# Mutating a minibinder against a cupin domain

The target was an (S)-ureidoglycine aminohydrolase cupin domain-containing protein.

Target sequence: MGGEEIQVNRAPSAGEIERMTQWPTWGCAASEFEWTYSGAETCYIVEGEVTVTPDDGREAVTVGKGDMVVFPDGMSCTWKVKRAIKKHYRFS

Starting minibinder: QLAFNEYVKSERQFERMKRYLRENLGEHDARMFISAASSARRLARVIEIFRAEYGAEFEAFLKDLAND

Predicted structure:
Amino acid sequence: MGGEEIQVNRAPSAGEIERMTQWPTWGCAASEFEWTYSGAETCYIVEGEVTVTPDDGREAVTVGKGDMVVFPDGMSCTWKVKRAIKKHYRFS
Amino acid sequence: QLAFNEYVKSERQFERMKRYLRENLGEHDARMFISAASSARRLARVIEIFRAEYGAEFEAFLKDLAND
């Protein structure tokens, strides 16, 4: 199973933002945990900051308020939440 | 292969936790739990996060789950 890179858009369009802000929200306090994706996740970050480091050497990303990010299906990673995060999310 | 910890010791308890999370706390938390299924360490970490985020209501569920 091949993995795609984490896709980051630091300036999503107004239309993208309007759609994403209709999705459910999730958040947590500063923390660190591991995660494996079963299905890709698209996120729009509205508070906080997280660094997501894939387990297999793919490039890590740090995202925060205003960023759109897509985490690919099948990726195992570590989330290091630096500041309490809040995001809109959708799994596909 | 499911991993187990002090709260989730069977496939039945695993399915009950998954259902509780999906129905009461949302798909993201349910997926976090499912993602941890093969590692006792990851399960413990995910449950610790839920305890910190949700407090007494989640603690009550854990207590009920442990008696199953």

All structures and binding effects described here came from computation, not from experiment.

## Helix 2 and the target's aromatic residues

The first variant made D29Y+R31Y in the starting design, the initial reference. Binder D29 hydrogen-bonded to target W26, while R31 lay against target W35 and F91 and hydrogen-bonded to the S38 backbone. The variant was predicted to bind much worse. It had no reliable binding mode, perhaps because the rigid rings fitted poorly among the target's aromatics.

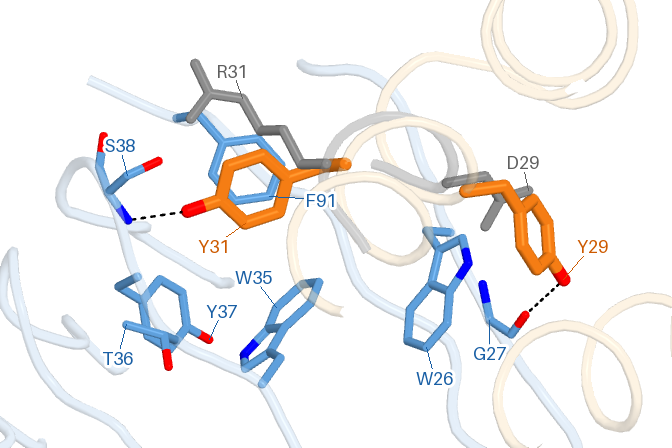
D29Y and R31Y near target W26, W35, S38 and F91, with old side chains gray, new ones orange and target residues blue. Only one of the repeated predictions is pictured each time, with dashes for its possible hydrogen bonds; the description keeps to bonds found in a majority of the models.

E27K+R31N+R41K changed R31 along with binder E27, which grazed target Y89, and helix 3's R41, which formed a salt bridge with target E34. Predicted binding was greatly reduced, and the binder's placement became uncertain. Asparagine may have lacked arginine's reach, though the mutations were not separated.

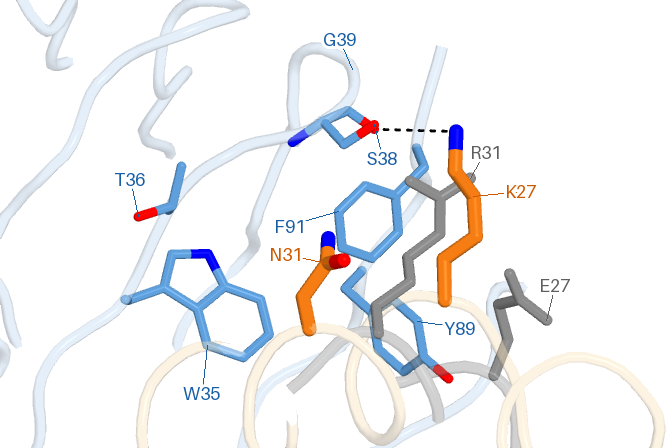
R31N and E27K near target W35, S38, Y89 and F91.

In H28L+R31Q+E53P, R31 changed with two other binder residues. H28 nestled among target W26, W35, K87, Y89 and F91, hydrogen-bonding to W26, E41 and K87 and, through backbone, to Y89. E53 in helix 3 touched target C28 and bonded to the A29 backbone. The combination was computed to be very unfavorable and gave no dependable complex. Leucine cannot supply histidine's side-chain hydrogen bonds, and proline may have distorted the helix.

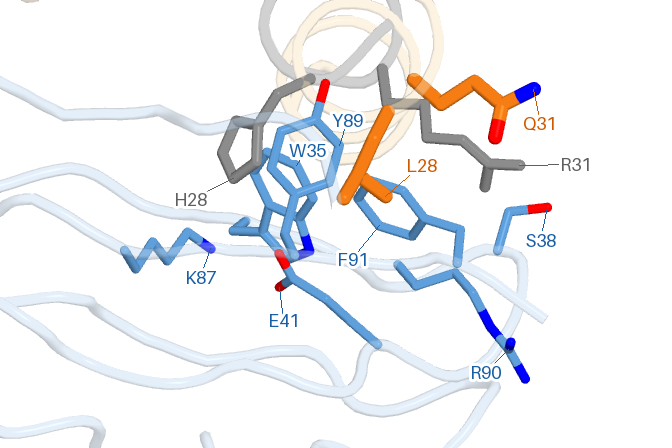
H28L and R31Q overlaid on the reference pose, near target W35, E41, K87, Y89 and F91.

D29N altered only the binder aspartate bonded to target W26. It was predicted to bind much better and became the reference. Asparagine kept the hydrogen bond, so the gain may have come from no longer holding a short, charged side chain against the indole ring.

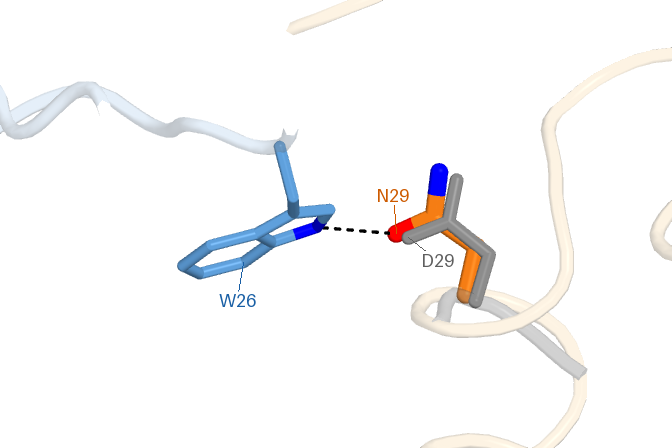
D29N beside target W26.

## Helix 2 and the helix 3 contact at target C28

R31S+E53Q replaced the binder side chains that bonded to the target backbone at S38 and A29. Predicted binding was sharply reduced. The serine touched target W35 and F91 but missed S38, while the glutamine stayed against target C28 and bonded to the G27 backbone instead. Either lost hydrogen bond could have mattered.

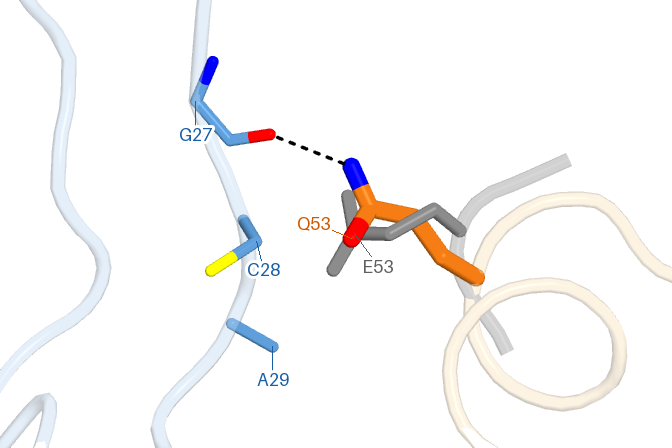
E53Q beside target G27, C28 and A29.

M32I+E53L changed E53 together with binder M32, which rested on target W26, F33 and W35. The pair was predicted to be very harmful. Isoleucine met the same aromatics and leucine touched target C28 and A29, but the hydrogen bond to A29 disappeared, as did binder H28's backbone bond to target Y89. Possibly the branched isoleucine shifted helix 2.

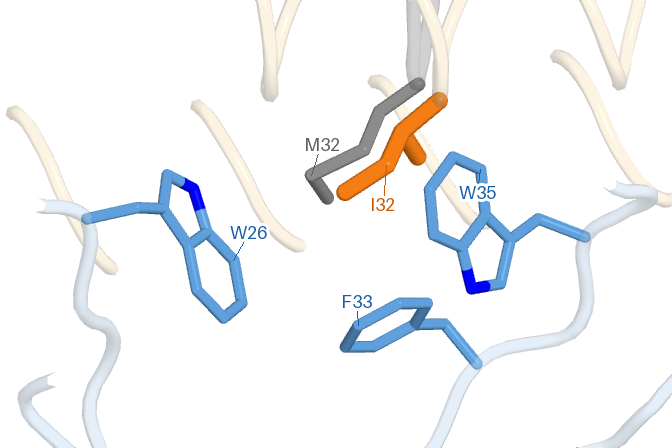
M32I among target W26, F33 and W35.

R31I+S35Y+E53D altered binder residues that bonded to the target backbone at S38, T36 and A29, respectively. This variant was predicted to bind far worse and could not be placed reliably. Isoleucine has no side-chain donor, tyrosine may have crowded the target strand, and aspartate may have fallen short.

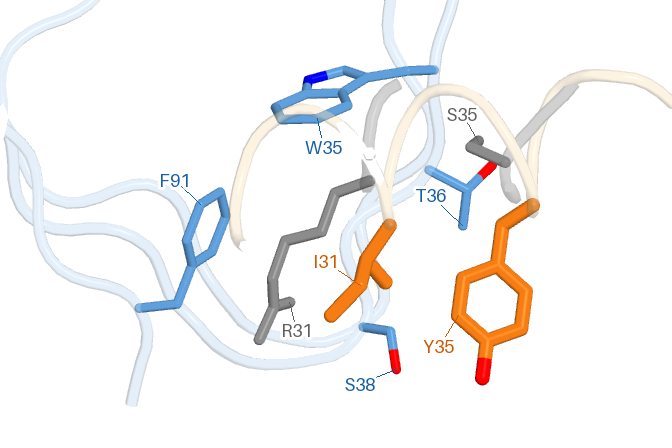
R31I and S35Y overlaid on the reference pose, near target W35, T36, S38 and F91.

## Positions facing target W26, T36 and E34

N29S+S35G+A52V changed the binder's hydrogen-bond partners for target W26 and T36, plus A52, which had no lasting target contact. Predicted binding was improved, and all three mutations were carried forward.

Binder S29 only brushed W26, V52 made no steady contact, and G35 formed a backbone-to-backbone hydrogen bond with T36. Binder E27 gained a backbone bond to target Y89 and R42 a salt bridge to target D55, although H28 lost its hydrogen bond to W26. Glycine plausibly let the helix sit closer to the strand.

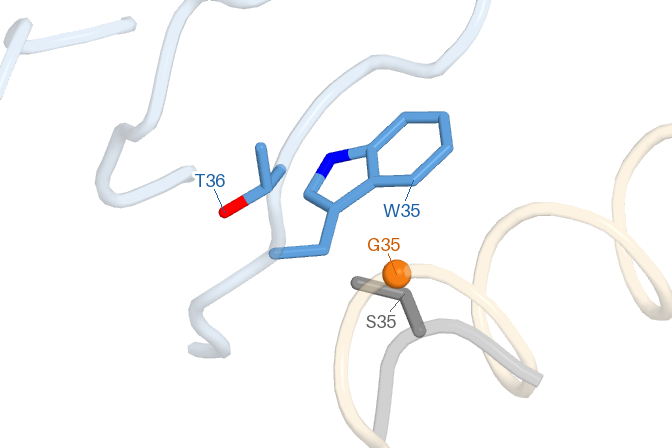
S35G beside target W35 and T36.

Next came L25Y+S29A. Binder L25, in helix 1, had no persistent target contact, and S29 skimmed target W26. The pair was computed to be favorable and became the reference. Neither position engaged the target more than before, but binder V46 now met target F33. Alanine may have stabilized helix 2; the contacts at the mutated sites did not explain the gain.

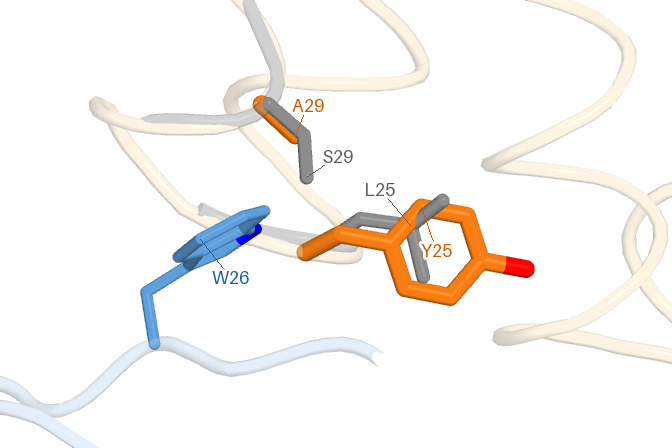
S29A and L25Y, shown with target W26.

A36S+R42Y replaced binder A36, in light contact with target E34 and W35, and R42, which lay along target E34 and formed salt bridges with it and D55. Predicted binding was essentially unchanged, so the reference stayed. Serine kept the light contacts, tyrosine leaned on E34 without the salt bridges, and binder R45 gained packing against target E32. Those salt bridges were apparently dispensable or compensated for.

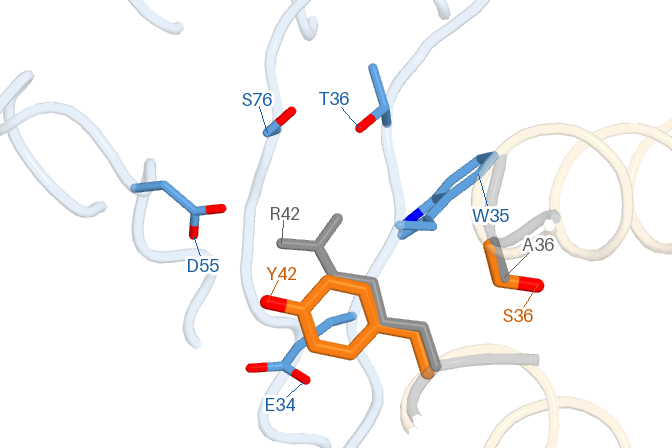
R42Y and A36S near target E34, W35 and D55.

## Around the rim of the interface

R31F+E53L removed the binder arginine contacting target S38 and F91 and the glutamate contacting target C28 and A29. It was computed to be strongly unfavorable, with no well-defined binding mode. Neither hydrophobic side chain could hydrogen-bond to the target backbone, a likely contributor.

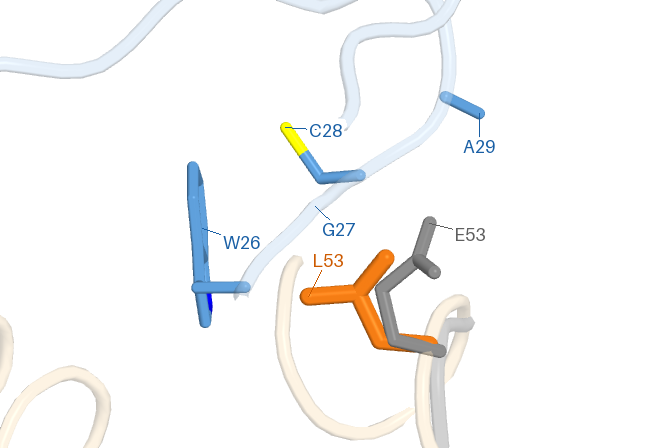
E53L overlaid on the reference pose, near target G27, C28 and A29.

A29E put an acid where the binder's alanine grazed target W26. It was predicted to be harmless, but offered no clear gain and was not kept. Glutamate lay against W26, while binder E27's bond to target Y89 and V46's contact with target F33 were lost. Charge alone therefore seemed not to explain the D29N result. The longer glutamate may have kept its carboxylate in water, though the surrounding sequence had also changed.

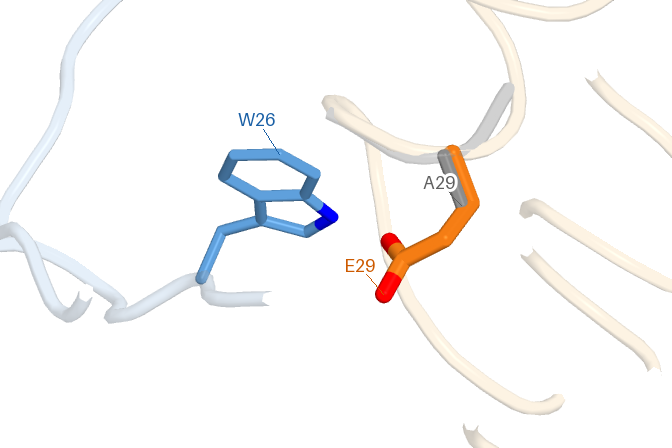
Binder mutation A29E beside target W26.

R42K swapped the binder arginine paired with target E34 and D55 for another cation. Predicted binding was about unchanged, and the reference was retained. Lysine touched E34 but made neither salt bridge, further suggesting that these pairs added little, as is common for solvent-exposed charges.

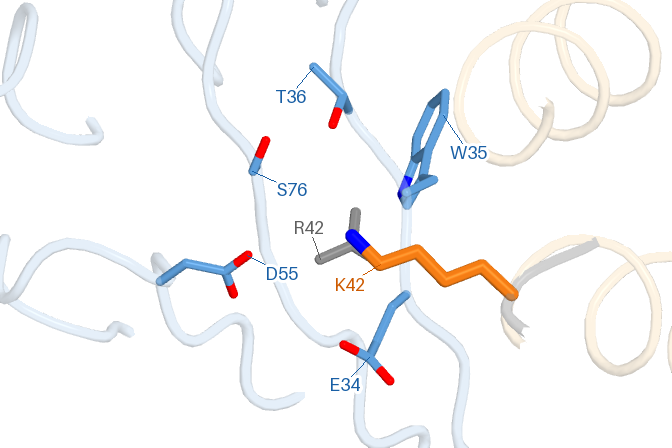
R42K near target E34 and D55.

## Along the target strand from F33 to T36

R31P+M32A+E53R changed binder M32, seated on target W26, F33 and W35, and the residues bonded to target S38 and A29. Predicted binding was severely reduced, and no trustworthy complex emerged. Proline could have disrupted helix 2, alanine could have left a cavity, and the charge reversal could have cost the backbone bond.

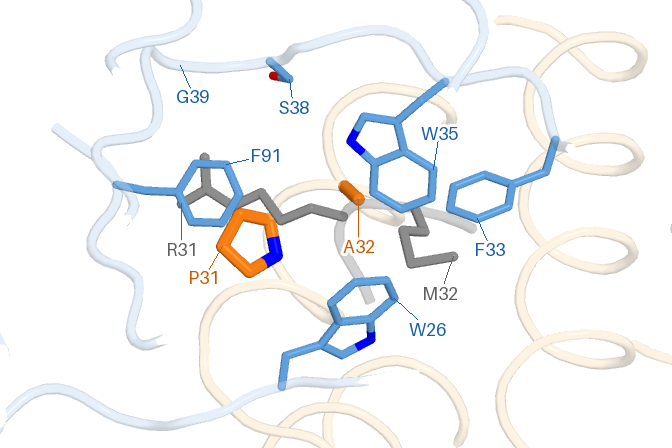
R31P and M32A near target W26, F33, W35, S38 and F91.

R31Q+G35S replaced the binder arginine at target S38 and F91 and the glycine bonded to target T36. It was predicted to bind much worse. Glutamine touched target W35 and F91 without bonding to S38, serine bonded to the T36 backbone, and binder V46 left target F33. Both the missing S38 bond and the added bulk at position 35 may have contributed.

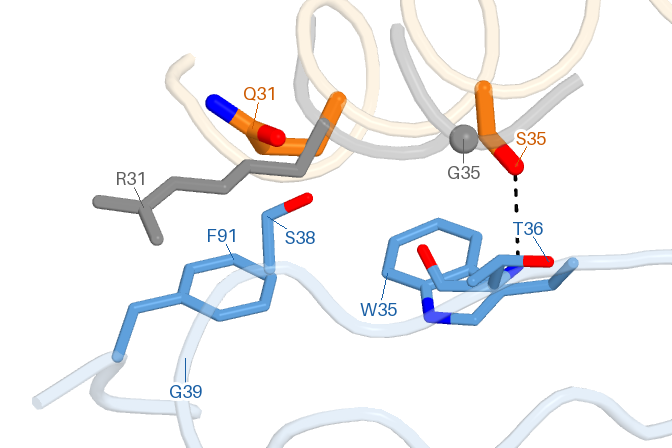
R31Q and G35S near target W35, T36, S38 and F91.

G35L+V46N+I49L altered that glycine and two binder residues of helix 3 that rested against target F33. The set was predicted to be highly harmful and left the binding mode unresolved. Leucine was probably too large for position 35, and polar asparagine a poor partner for a phenyl ring, but neither effect was isolated.

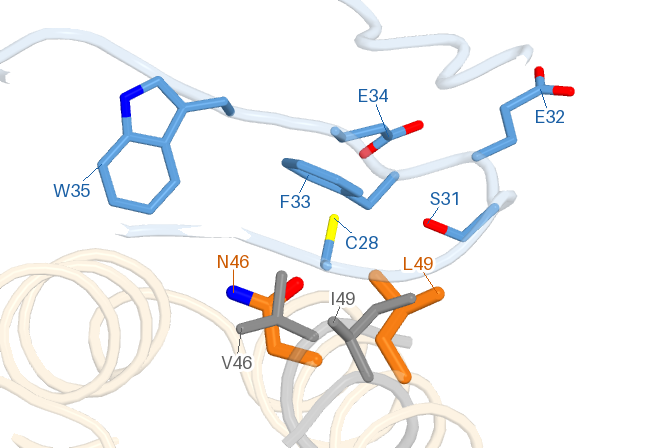
I49L and V46N near target S31, E32 and F33.

G35S alone restored the starting serine where the binder's backbone bonded to target T36. It was computed to be unfavorable and was dropped. Serine bonded to the T36 backbone and touched target W35, while binder I49 reached target S31 and V46 lost target F33. Even a small side chain thus seemed to reseat the binder. The loss was milder than with R31Q+G35S, suggesting that R31Q carried its own cost.

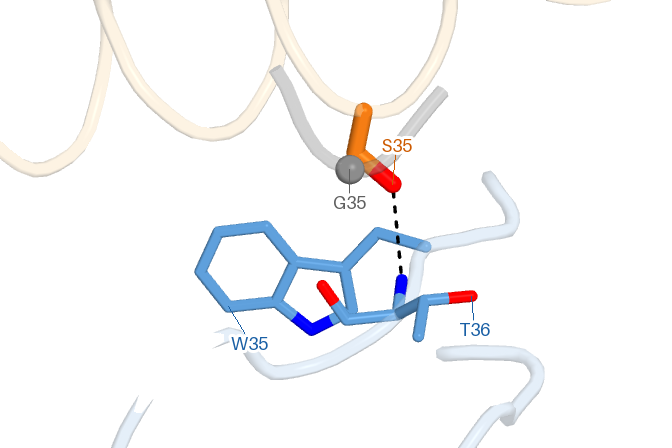
G35S beside target W35 and T36.

## What the predictions favored

The best design carried L25Y+D29A+S35G+A52V relative to the start. It was predicted to bind much better than the starting design, with a confidently modelled interface.

Final sequence: QLAFNEYVKSERQFERMKRYLRENYGEHAARMFIGAASSARRLARVIEIFRVEYGAEFEAFLKDLAND

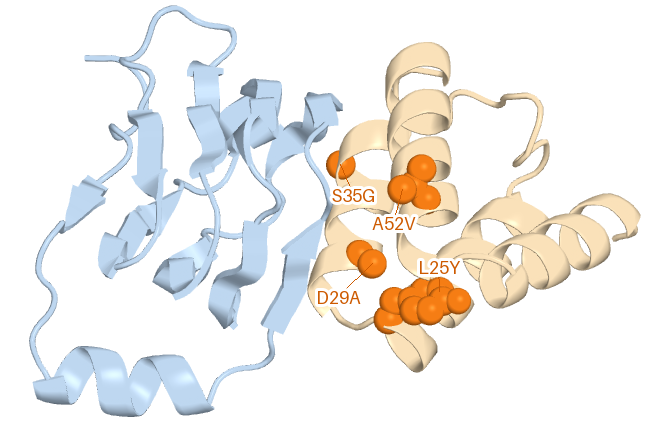
The final complex, with the target pale blue, the binder pale orange and side chains that differ from the start as orange spheres.

The predictions favored a binder that covered the target's aromatic residues while hydrogen-bonding to the nearby backbone. On helix 2, that meant histidine at 28 for target E41 and K87, flexible methionine at 32 for W26, F33 and W35, arginine at 31 for S38 and F91, and glycine at 35 against T36. On helix 3, hydrophobic V46 and I49 joined R45 over target F33, R41 paired with target E34, and E53 bonded to the backbone of target A29. Support was clearest for binder G35 and R31; the others changed only in combinations or, for R45, not at all.

Binder position 42 tolerated lysine or tyrosine, and position 29 accepted several residues, with asparagine much preferred to aspartate. The predictions argued against adding a side chain at 35, and against every combination that replaced binder H28, R31, M32 or E53.